# Supplementary Note: Stepwise Edits to a Nanobody Against Ribosomal Protein eL20

The target is the large ribosomal subunit protein eL20 from Candidatus Hadarchaeia. Residues are numbered sequentially along each chain.

Target sequence: MQIYRISGWFKQGLFKQKFRREVVALSKEQALERVYSLLGSRHGISRNRIHIEEVVEINPEEVTDPRVLAMLE

Starting nanobody sequence: QVKLEESGGGLVQAGRSLRLSCAASEHFSSIALMGWFRQAPGKERESVAVIYLRIGSTSYADSVKGRFTISRDNAKKTLYLQMNSLKPEDTAVYYCAAIVKGPRLYYSWGQGTQVTVSS

Computed backbone of the complex, before any changes:
Amino acid sequence: MQIYRISGWFKQGLFKQKFRREVVALSKEQALERVYSLLGSRHGISRNRIHIEEVVEINPEEVTDPRVLAMLE
Amino acid sequence: QVKLEESGGGLVQAGRSLRLSCAASEHFSSIALMGWFRQAPGKERESVAVIYLRIGSTSYADSVKGRFTISRDNAKKTLYLQMNSLKPEDTAVYYCAAIVKGPRLYYSWGQGTQVTVSS
């Protein structure tokens, strides 16, 4: 049960959309799967159009994403 | 600070079962989530199972799905890992861990308990 910060970009229309998400996951691979699923669900984009730039394990004290903070309440 | 103490490790033959316990020093209302990690010699530590204590949702590593079950007893402030159909590959030091609630979230870790599965 680690916390991962994942950042990257995807094209939507004419512009690159940057993203940065924090997720709780059992592995780096599971964390990536959750981010792909989230972006696909929210933006209707396929995995091959999502470009991951960074995957970092962070300490719990570094969490800033309100969705993760709410889940850990 | 929340303290965690593991117990229940030992030597066991392949195909048999073992139950690990993790006693917490605080009521589970102080804890956001708990889980089990393991580390085999020469390998990186890996997450095995997690439980979100407020909602009871669980998740498992693929390598243990269907064989291991995480559970808790709120009254005893104790987390469990039921390990069935054990394999030599399950040999590791098993750690209990928690992400503790507060103004700042933090990890608390147990000291670890050895599980050895002989063929």

The binding calls below derive from scoring the interfaces of predicted structures, so structures and outcomes alike are computed, not measured.

## 1. Y107→W

As a result of Y107→W, predicted affinity toward the target is lost, and by a large margin. The parent sequence, here the starting nanobody, carries Y107 in CDR3, where its side chain hydrogen-bonds to the backbone of target M1 and rests against target P60. With tryptophan the modelled complex is too uncertain to assign contacts. A likely factor is the loss of the tyrosine hydroxyl, which suits a polar backbone partner. The parent sequence is unchanged.

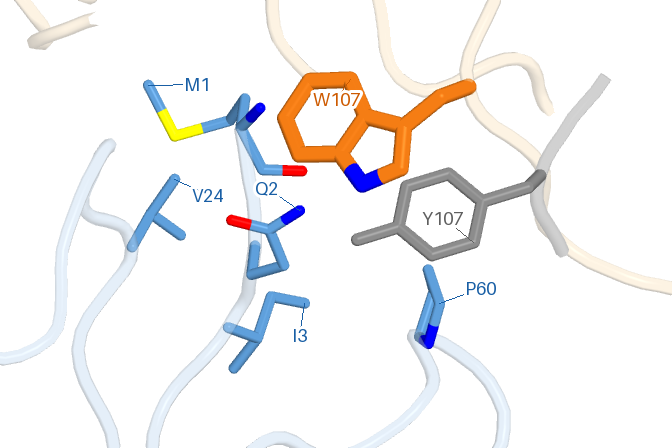
Close-up of Y107→W, with the old side chain in gray, the new one in orange and target residues M1, Q2, I3, V24 and P60 in blue. Throughout, dashed lines are the polar contacts of just the one model drawn; only those that persist from model to model count as bonds in the text.

## 2. A98→D

A98→D probably impairs binding, and the predicted drop is large. A98 sits in CDR3 of the binder and makes only slight contact with target M1. Once aspartate replaces it, the model no longer settles on a reliable arrangement. The inference is that a small, nonpolar side chain is tolerated beside the methionine, whereas a negative charge gains no evident partner there. Alanine stays in the parent sequence.

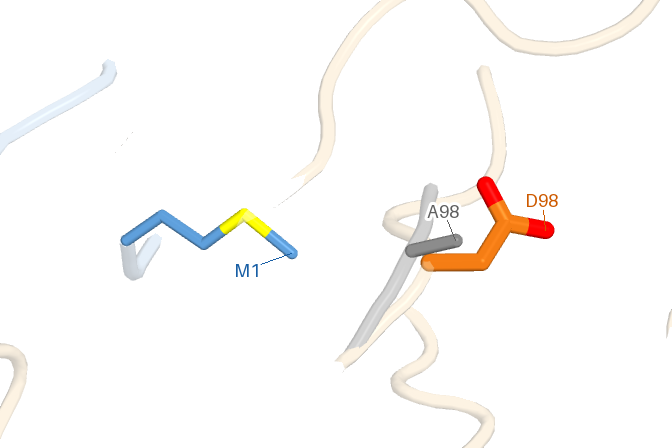
Close-up of A98→D, the variant laid onto the parent's pose, with target residue M1 drawn.

## 3. G35→Y/I99→L

For the G35→Y/I99→L variant, the predicted binding affinity declines. In the parent sequence, G35 of CDR1 lightly touches target M1, while I99 of CDR3 lies against target I3 and P60. Neither new side chain can be placed with confidence. Tyrosine is far bulkier than glycine, so crowding near M1 is a plausible cause, but leucine arrives in the same step and the two effects cannot be separated. Neither edit is kept.

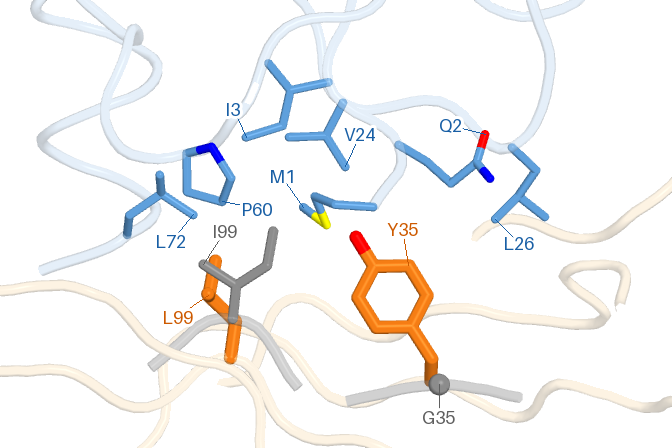
Close-up of G35→Y and I99→L, with target residues M1, Q2, I3, V24, L26, P60 and L72 drawn.

## 4. A32→K

In the presence of A32→K, binding to the target appears diminished in the prediction. A32, in the binder's CDR1, sits against target L72, a nonpolar contact between two nonpolar side chains. The lysine has no dependable modelled position. Placing a charged side chain against leucine is probably unfavorable, and the nearby acidic residue E73 of the target does not evidently make up for it. The parent sequence retains A32.

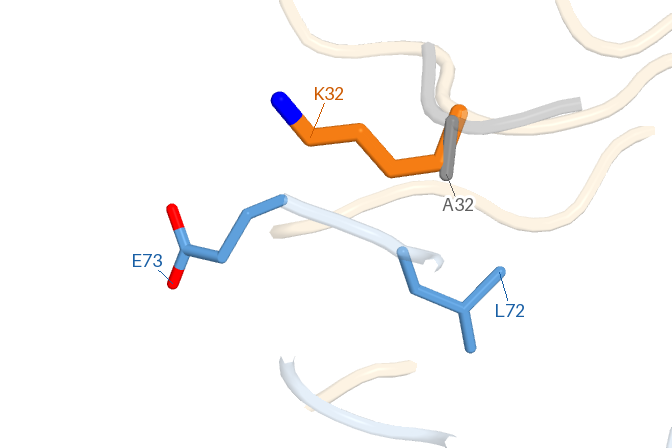
Close-up of A32→K, with target residues L72 and E73 drawn.

## 5. M34→I

With M34→I, the predicted association of this binder with the target seems to deteriorate. M34 is a CDR1 residue that only grazes target M1, and the isoleucine variant yields no trustworthy set of contacts. Both side chains are nonpolar, but isoleucine is branched and less flexible, which may disturb the loop. The slight original contact does not by itself explain the decline. The edit is not carried forward.

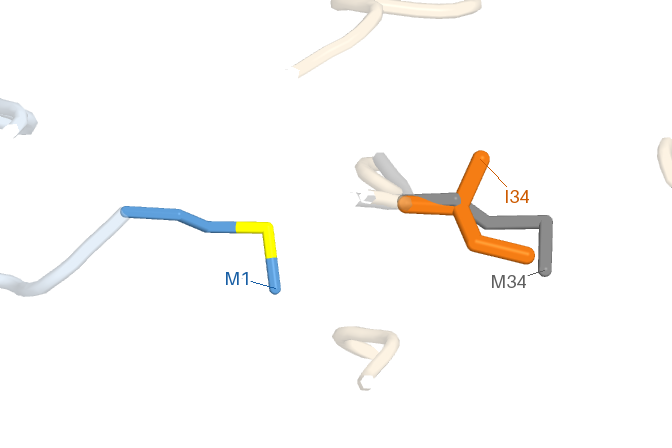
Close-up of M34→I, with target residue M1 drawn.

## 6. G35→A/Y52→F

The verdict on G35→A/Y52→F is reduced binding, as predicted. G35 again starts with a slight contact to target M1, and Y52 in CDR2 of the binder lies against target M71. In the variant, neither position has a reliably modelled contact. Phenylalanine keeps the aromatic ring but drops the hydroxyl, and alanine adds a methyl group. Either change could matter, and the paired test cannot say which does. The parent sequence keeps G35 and Y52.

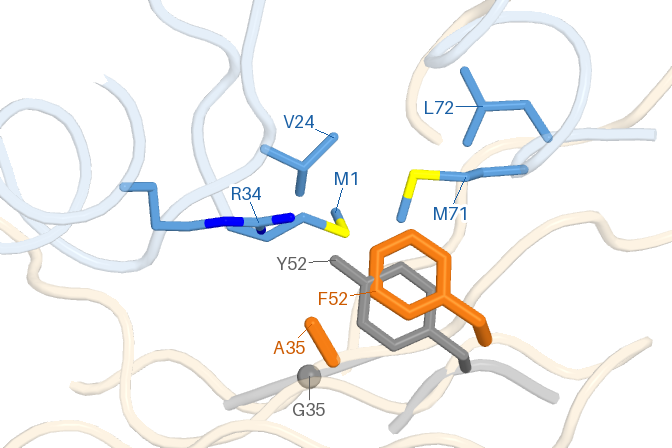
Close-up of G35→A and Y52→F, with target residues M1, V24, R34, M71 and L72 drawn.

## 7. I31→F

As a result of I31→F, affinity toward the target is predicted to be lost. I31 belongs to CDR1 but has no steady contact with the target, and the phenylalanine variant gives no reliable pose. The contacts therefore do not explain the result. An indirect effect of the larger aromatic side chain on the loop is possible, but remains a guess. I31 stays.

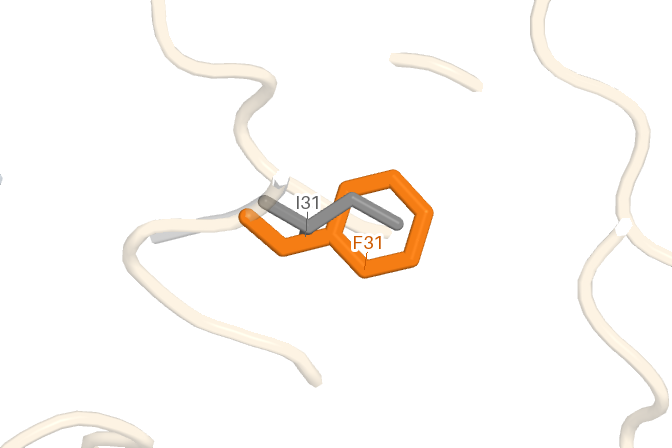
Close-up of I31→F, where no target residue is close enough to be drawn.

## 8. L105→R

L105→R probably improves binding, according to the prediction. In the parent sequence, L105 of CDR3 rests against target P60, and its backbone hydrogen-bonds to the backbone of target E61. The arginine side chain instead hydrogen-bonds to the backbone of P60 while lying against both P60 and L72. That backbone link to E61 is no longer seen, nor is the hydrogen bond between binder S47 and target Q2. Arginine's long side chain can combine polar and nonpolar contact, which may outweigh these losses. The parent sequence now carries R105.

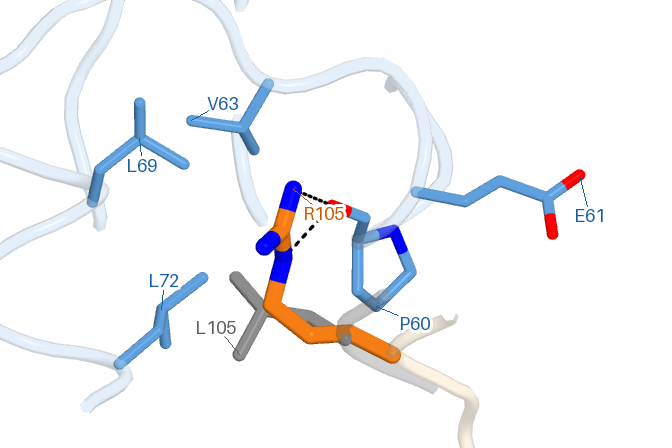
Close-up of L105→R, with target residues P60, E61, V63, L69 and L72 drawn.

## 9. Y107→F

For the Y107→F variant, the predicted binding affinity declines sharply. F107 still lies against target P60, but the hydrogen bond from Y107 to the backbone of M1 disappears. Elsewhere, binder S47 gains a hydrogen bond to the backbone of target L26, and R105 gains a backbone-to-backbone one with E61. These additions do not rescue the design. Since phenylalanine differs from tyrosine only by the missing hydroxyl, the lost polar contact is the likeliest reason. Tyrosine remains in the parent sequence.

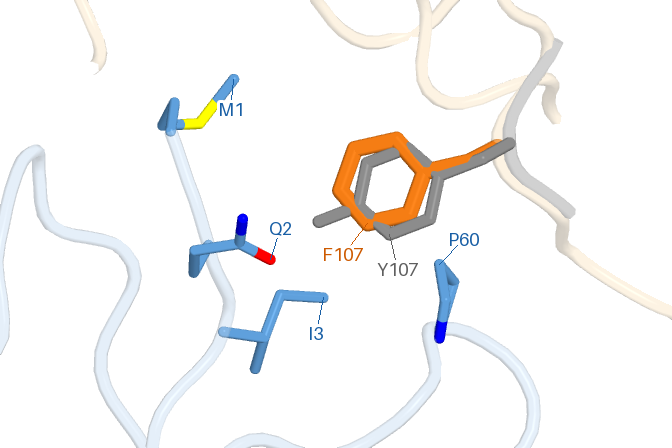
Close-up of Y107→F, with target residues M1, Q2, I3 and P60 drawn.

## 10. Y107→D

In the presence of Y107→D, binding to the target appears greatly diminished in the prediction. The edit replaces the aromatic ring that contacts target P60 and the hydroxyl that serves the M1 backbone. No firm contacts can be read from the modelled aspartate. Its short, charged side chain probably cannot replace a broad aromatic surface against proline. Position 107 is again left as tyrosine.

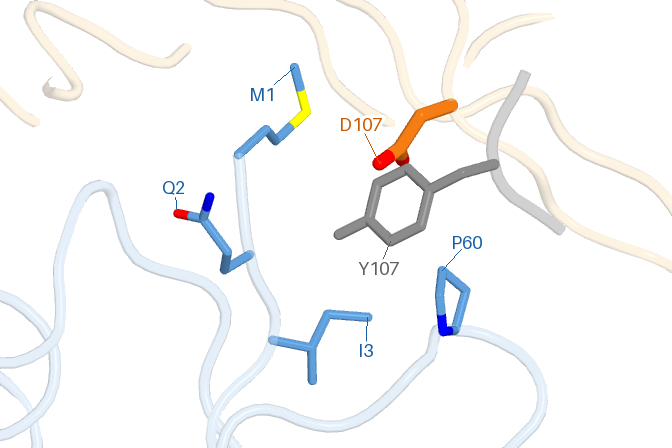
Close-up of Y107→D, with target residues M1, Q2, I3 and P60 drawn.

## 11. I99→Y

With I99→Y, the association of this binder with the target seems to deteriorate badly, as predicted. In the current parent sequence, I99 lies against target I3, P60 and L72, a wholly nonpolar group. The tyrosine cannot be placed reliably among them. Its greater bulk and polar hydroxyl are probably a poor match for a site that accommodates isoleucine. I99 is retained.

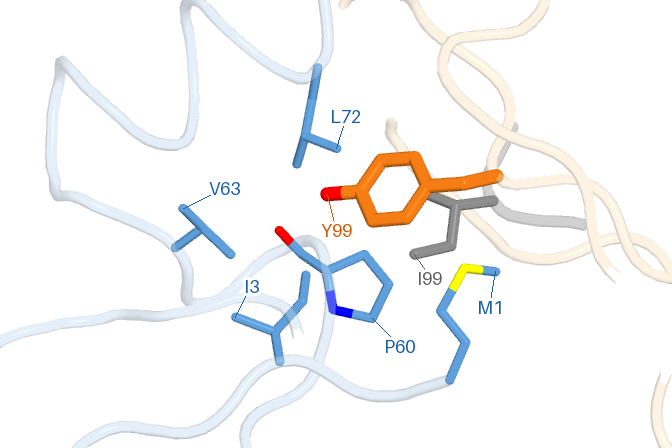
Close-up of I99→Y, with target residues M1, I3, P60, V63 and L72 drawn.

## 12. V50→G

The verdict on V50→G is improved binding, as predicted. V50 lies in CDR2 against target M1 and L26, and glycine keeps only slight contact with both. Meanwhile, binder L33 gains contact with target V24, and S59 gains contact with L26. Removing the valine side chain may leave room for these neighbors to sit closer, so a smaller residue can help even though its own contact shrinks. G50 joins R105 in the parent sequence.

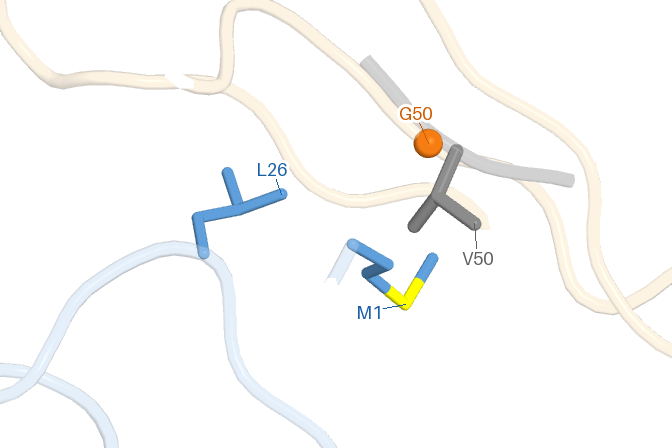
Close-up of V50→G, with target residues M1 and L26 drawn.

## 13. R54→K

As a result of R54→K, affinity toward the target is predicted to be neither gained nor lost. R54, in CDR2, makes only slight contact with target A70, and K54 makes no steady contact. Both residues are long and positively charged, so swapping them at a lightly used position plausibly changes little. The parent sequence keeps arginine.

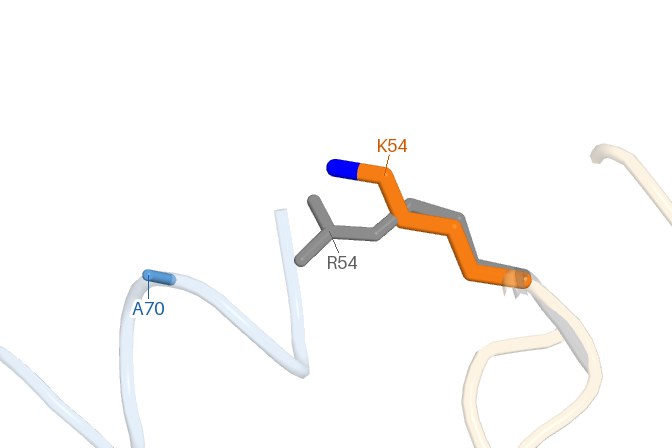
Close-up of R54→K, with target residue A70 drawn.

## 14. L33→A/I99→V

L33→A/I99→V probably impairs binding, with a large predicted loss. Before the edits, L33 of CDR1 contacts target M1 and V24, while I99 of CDR3 contacts I3 and P60. Afterward, the model supports no definite contacts at either position. Both replacements are nonpolar but smaller, so reduced nonpolar contact is a reasonable explanation. How much each contributes is unresolved. Both original residues stay.

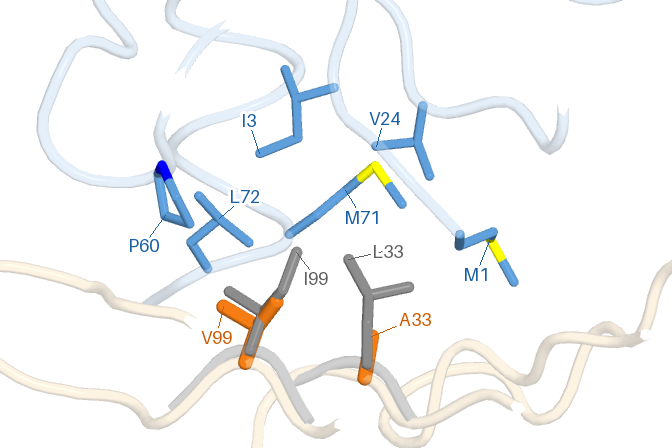
Close-up of L33→A and I99→V, the variant laid onto the parent's pose, with target residues M1, I3, V24, P60, M71 and L72 drawn.

## 15. Y52→G

For the Y52→G variant, the predicted binding affinity declines. Y52 lies against target M71, whereas G52 has only a slight contact with M1. Binder L33 also loses its contact with M1. Glycine has no side chain to cover the methionine, which probably accounts for at least part of the drop. Unlike V50→G, this edit is not adopted.

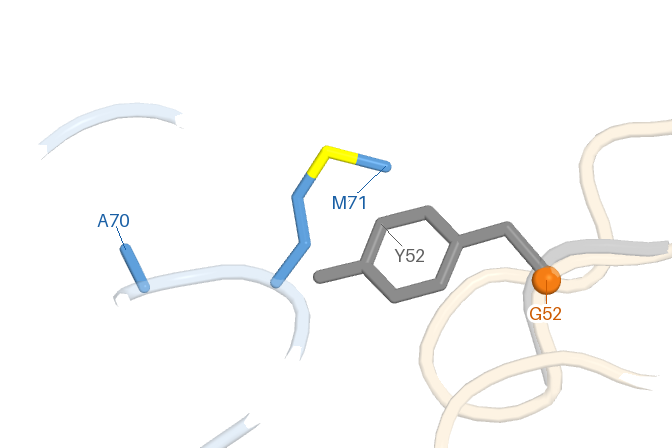
Close-up of Y52→G, with target residues A70 and M71 drawn.

## 16. G35→S/Y107→W

In the presence of G35→S/Y107→W, binding to the target appears enhanced in the prediction. G35 has no steady target contact beforehand, but the S35 side chain hydrogen-bonds to the backbone of M1. W107 gives up tyrosine's bond to that backbone and lies against Q2 and P60. Y52 gains contact with M1 and V24, and R54 gains a hydrogen bond to the backbone of A70, while L33 loses V24 and F37 loses M1. Serine may replace the polar link that tryptophan gives up, although the pair was not separated in this background. Both edits enter the parent sequence.

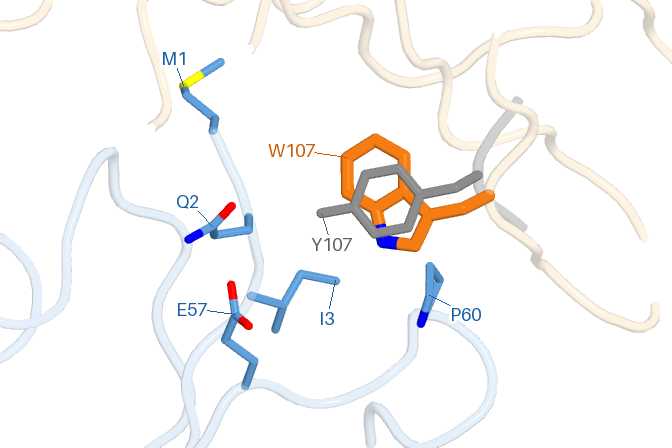
Close-up of Y107→W from the paired edit, with target residues M1, Q2, I3, E57 and P60 drawn.

## 17. A32→Y/S59→D

With A32→Y/S59→D, the association of this binder with the target seems to deteriorate, as predicted. Y32 keeps A32's contact with L72 and adds contact and a hydrogen bond with E73. In CDR2, D59 keeps L26 but loses M1, while gaining a hydrogen bond to Q30 and a salt bridge with R34. R54 reaches E73 and R105 bonds to the backbone of V63, but Y52 loses V24, R54 loses its bond to the A70 backbone, and K101 loses E73. New polar contacts evidently do not guarantee a gain; the lost ones may cost more. Neither edit is kept.

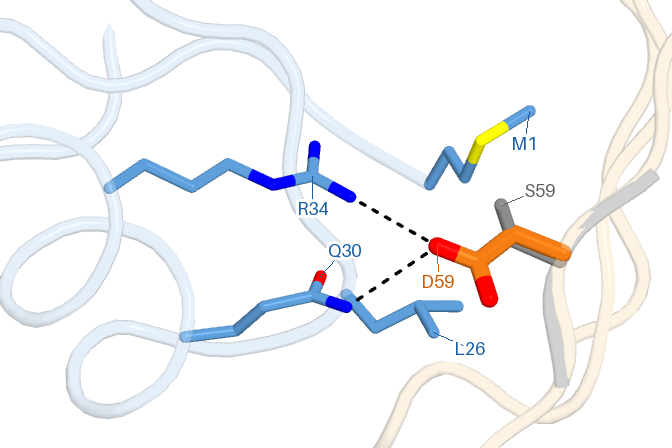
Close-up of S59→D from the paired edit, with target residues M1, L26, Q30 and R34 drawn.

## 18. L33→G/G50→K

The verdict on L33→G/G50→K is strongly reduced binding, as predicted. L33 contacts target M1, and G50 only brushes it; after the edits, neither position has a dependable contact. The pair removes a nonpolar side chain and adds a long, charged one nearby, a plausible double penalty whose shares are unknown. The parent sequence is left as it stood.

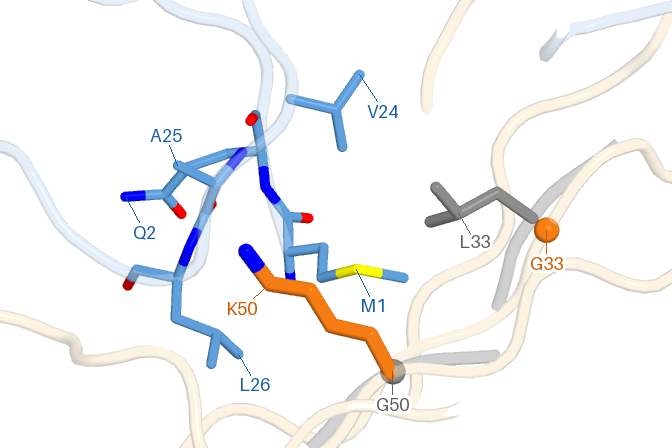
Close-up of L33→G and G50→K, the variant laid onto the parent's pose, with target residues M1, Q2, V24, A25 and L26 drawn.

## Final design

The best design overall is the one from step 16, which carries G35→S, V50→G, L105→R and Y107→W. It is predicted to bind far better than the starting nanobody, and its modelled interface is confident.

Final nanobody sequence: QVKLEESGGGLVQAGRSLRLSCAASEHFSSIALMSWFRQAPGKERESVAGIYLRIGSTSYADSVKGRFTISRDNAKKTLYLQMNSLKPEDTAVYYCAAIVKGPRRYWSWGQGTQVTVSS

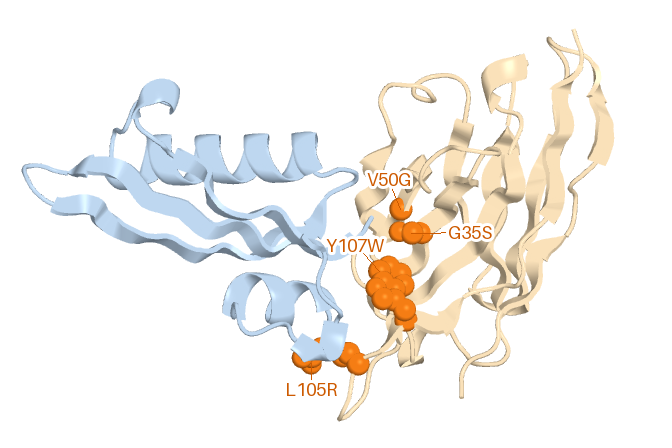
The whole final complex, with the target in pale blue, the binder in pale orange and the side chains that differ from the start as orange spheres.

## What this target wants from a binder

The predictions favor a largely nonpolar surface with a few well-placed polar links. In CDR3, position 99 favors isoleucine against target I3, P60 and L72: tyrosine fares much worse alone, while leucine and valine fail only in paired edits. Position 107 needs a broad aromatic side chain against P60, but aromaticity alone is not enough. Phenylalanine fails, and tryptophan succeeds only alongside S35 in a later background, perhaps because serine supplies the link to the M1 backbone. Position 105 favors arginine, which reaches the P60 backbone and also covers L72. R104, never edited, forms a salt bridge with target E61.

In CDR1, a small nonpolar residue at 32 suits L72, and leucine at 33 suits M1, though its replacements were tested only in pairs. In CDR2, position 50 favors glycine over valine, while position 52 favors tyrosine, which covers M1, V24 and M71 in the final model. Position 54 accepts either arginine or lysine with little predicted change, at least before the step 16 edits.

What to avoid is charge beside M1 or L72, as with aspartate at 98 or lysine at 32, and probably bulk at 35. New polar contacts at the edge, such as those of Y32 and D59, should not be bought at the expense of existing ones.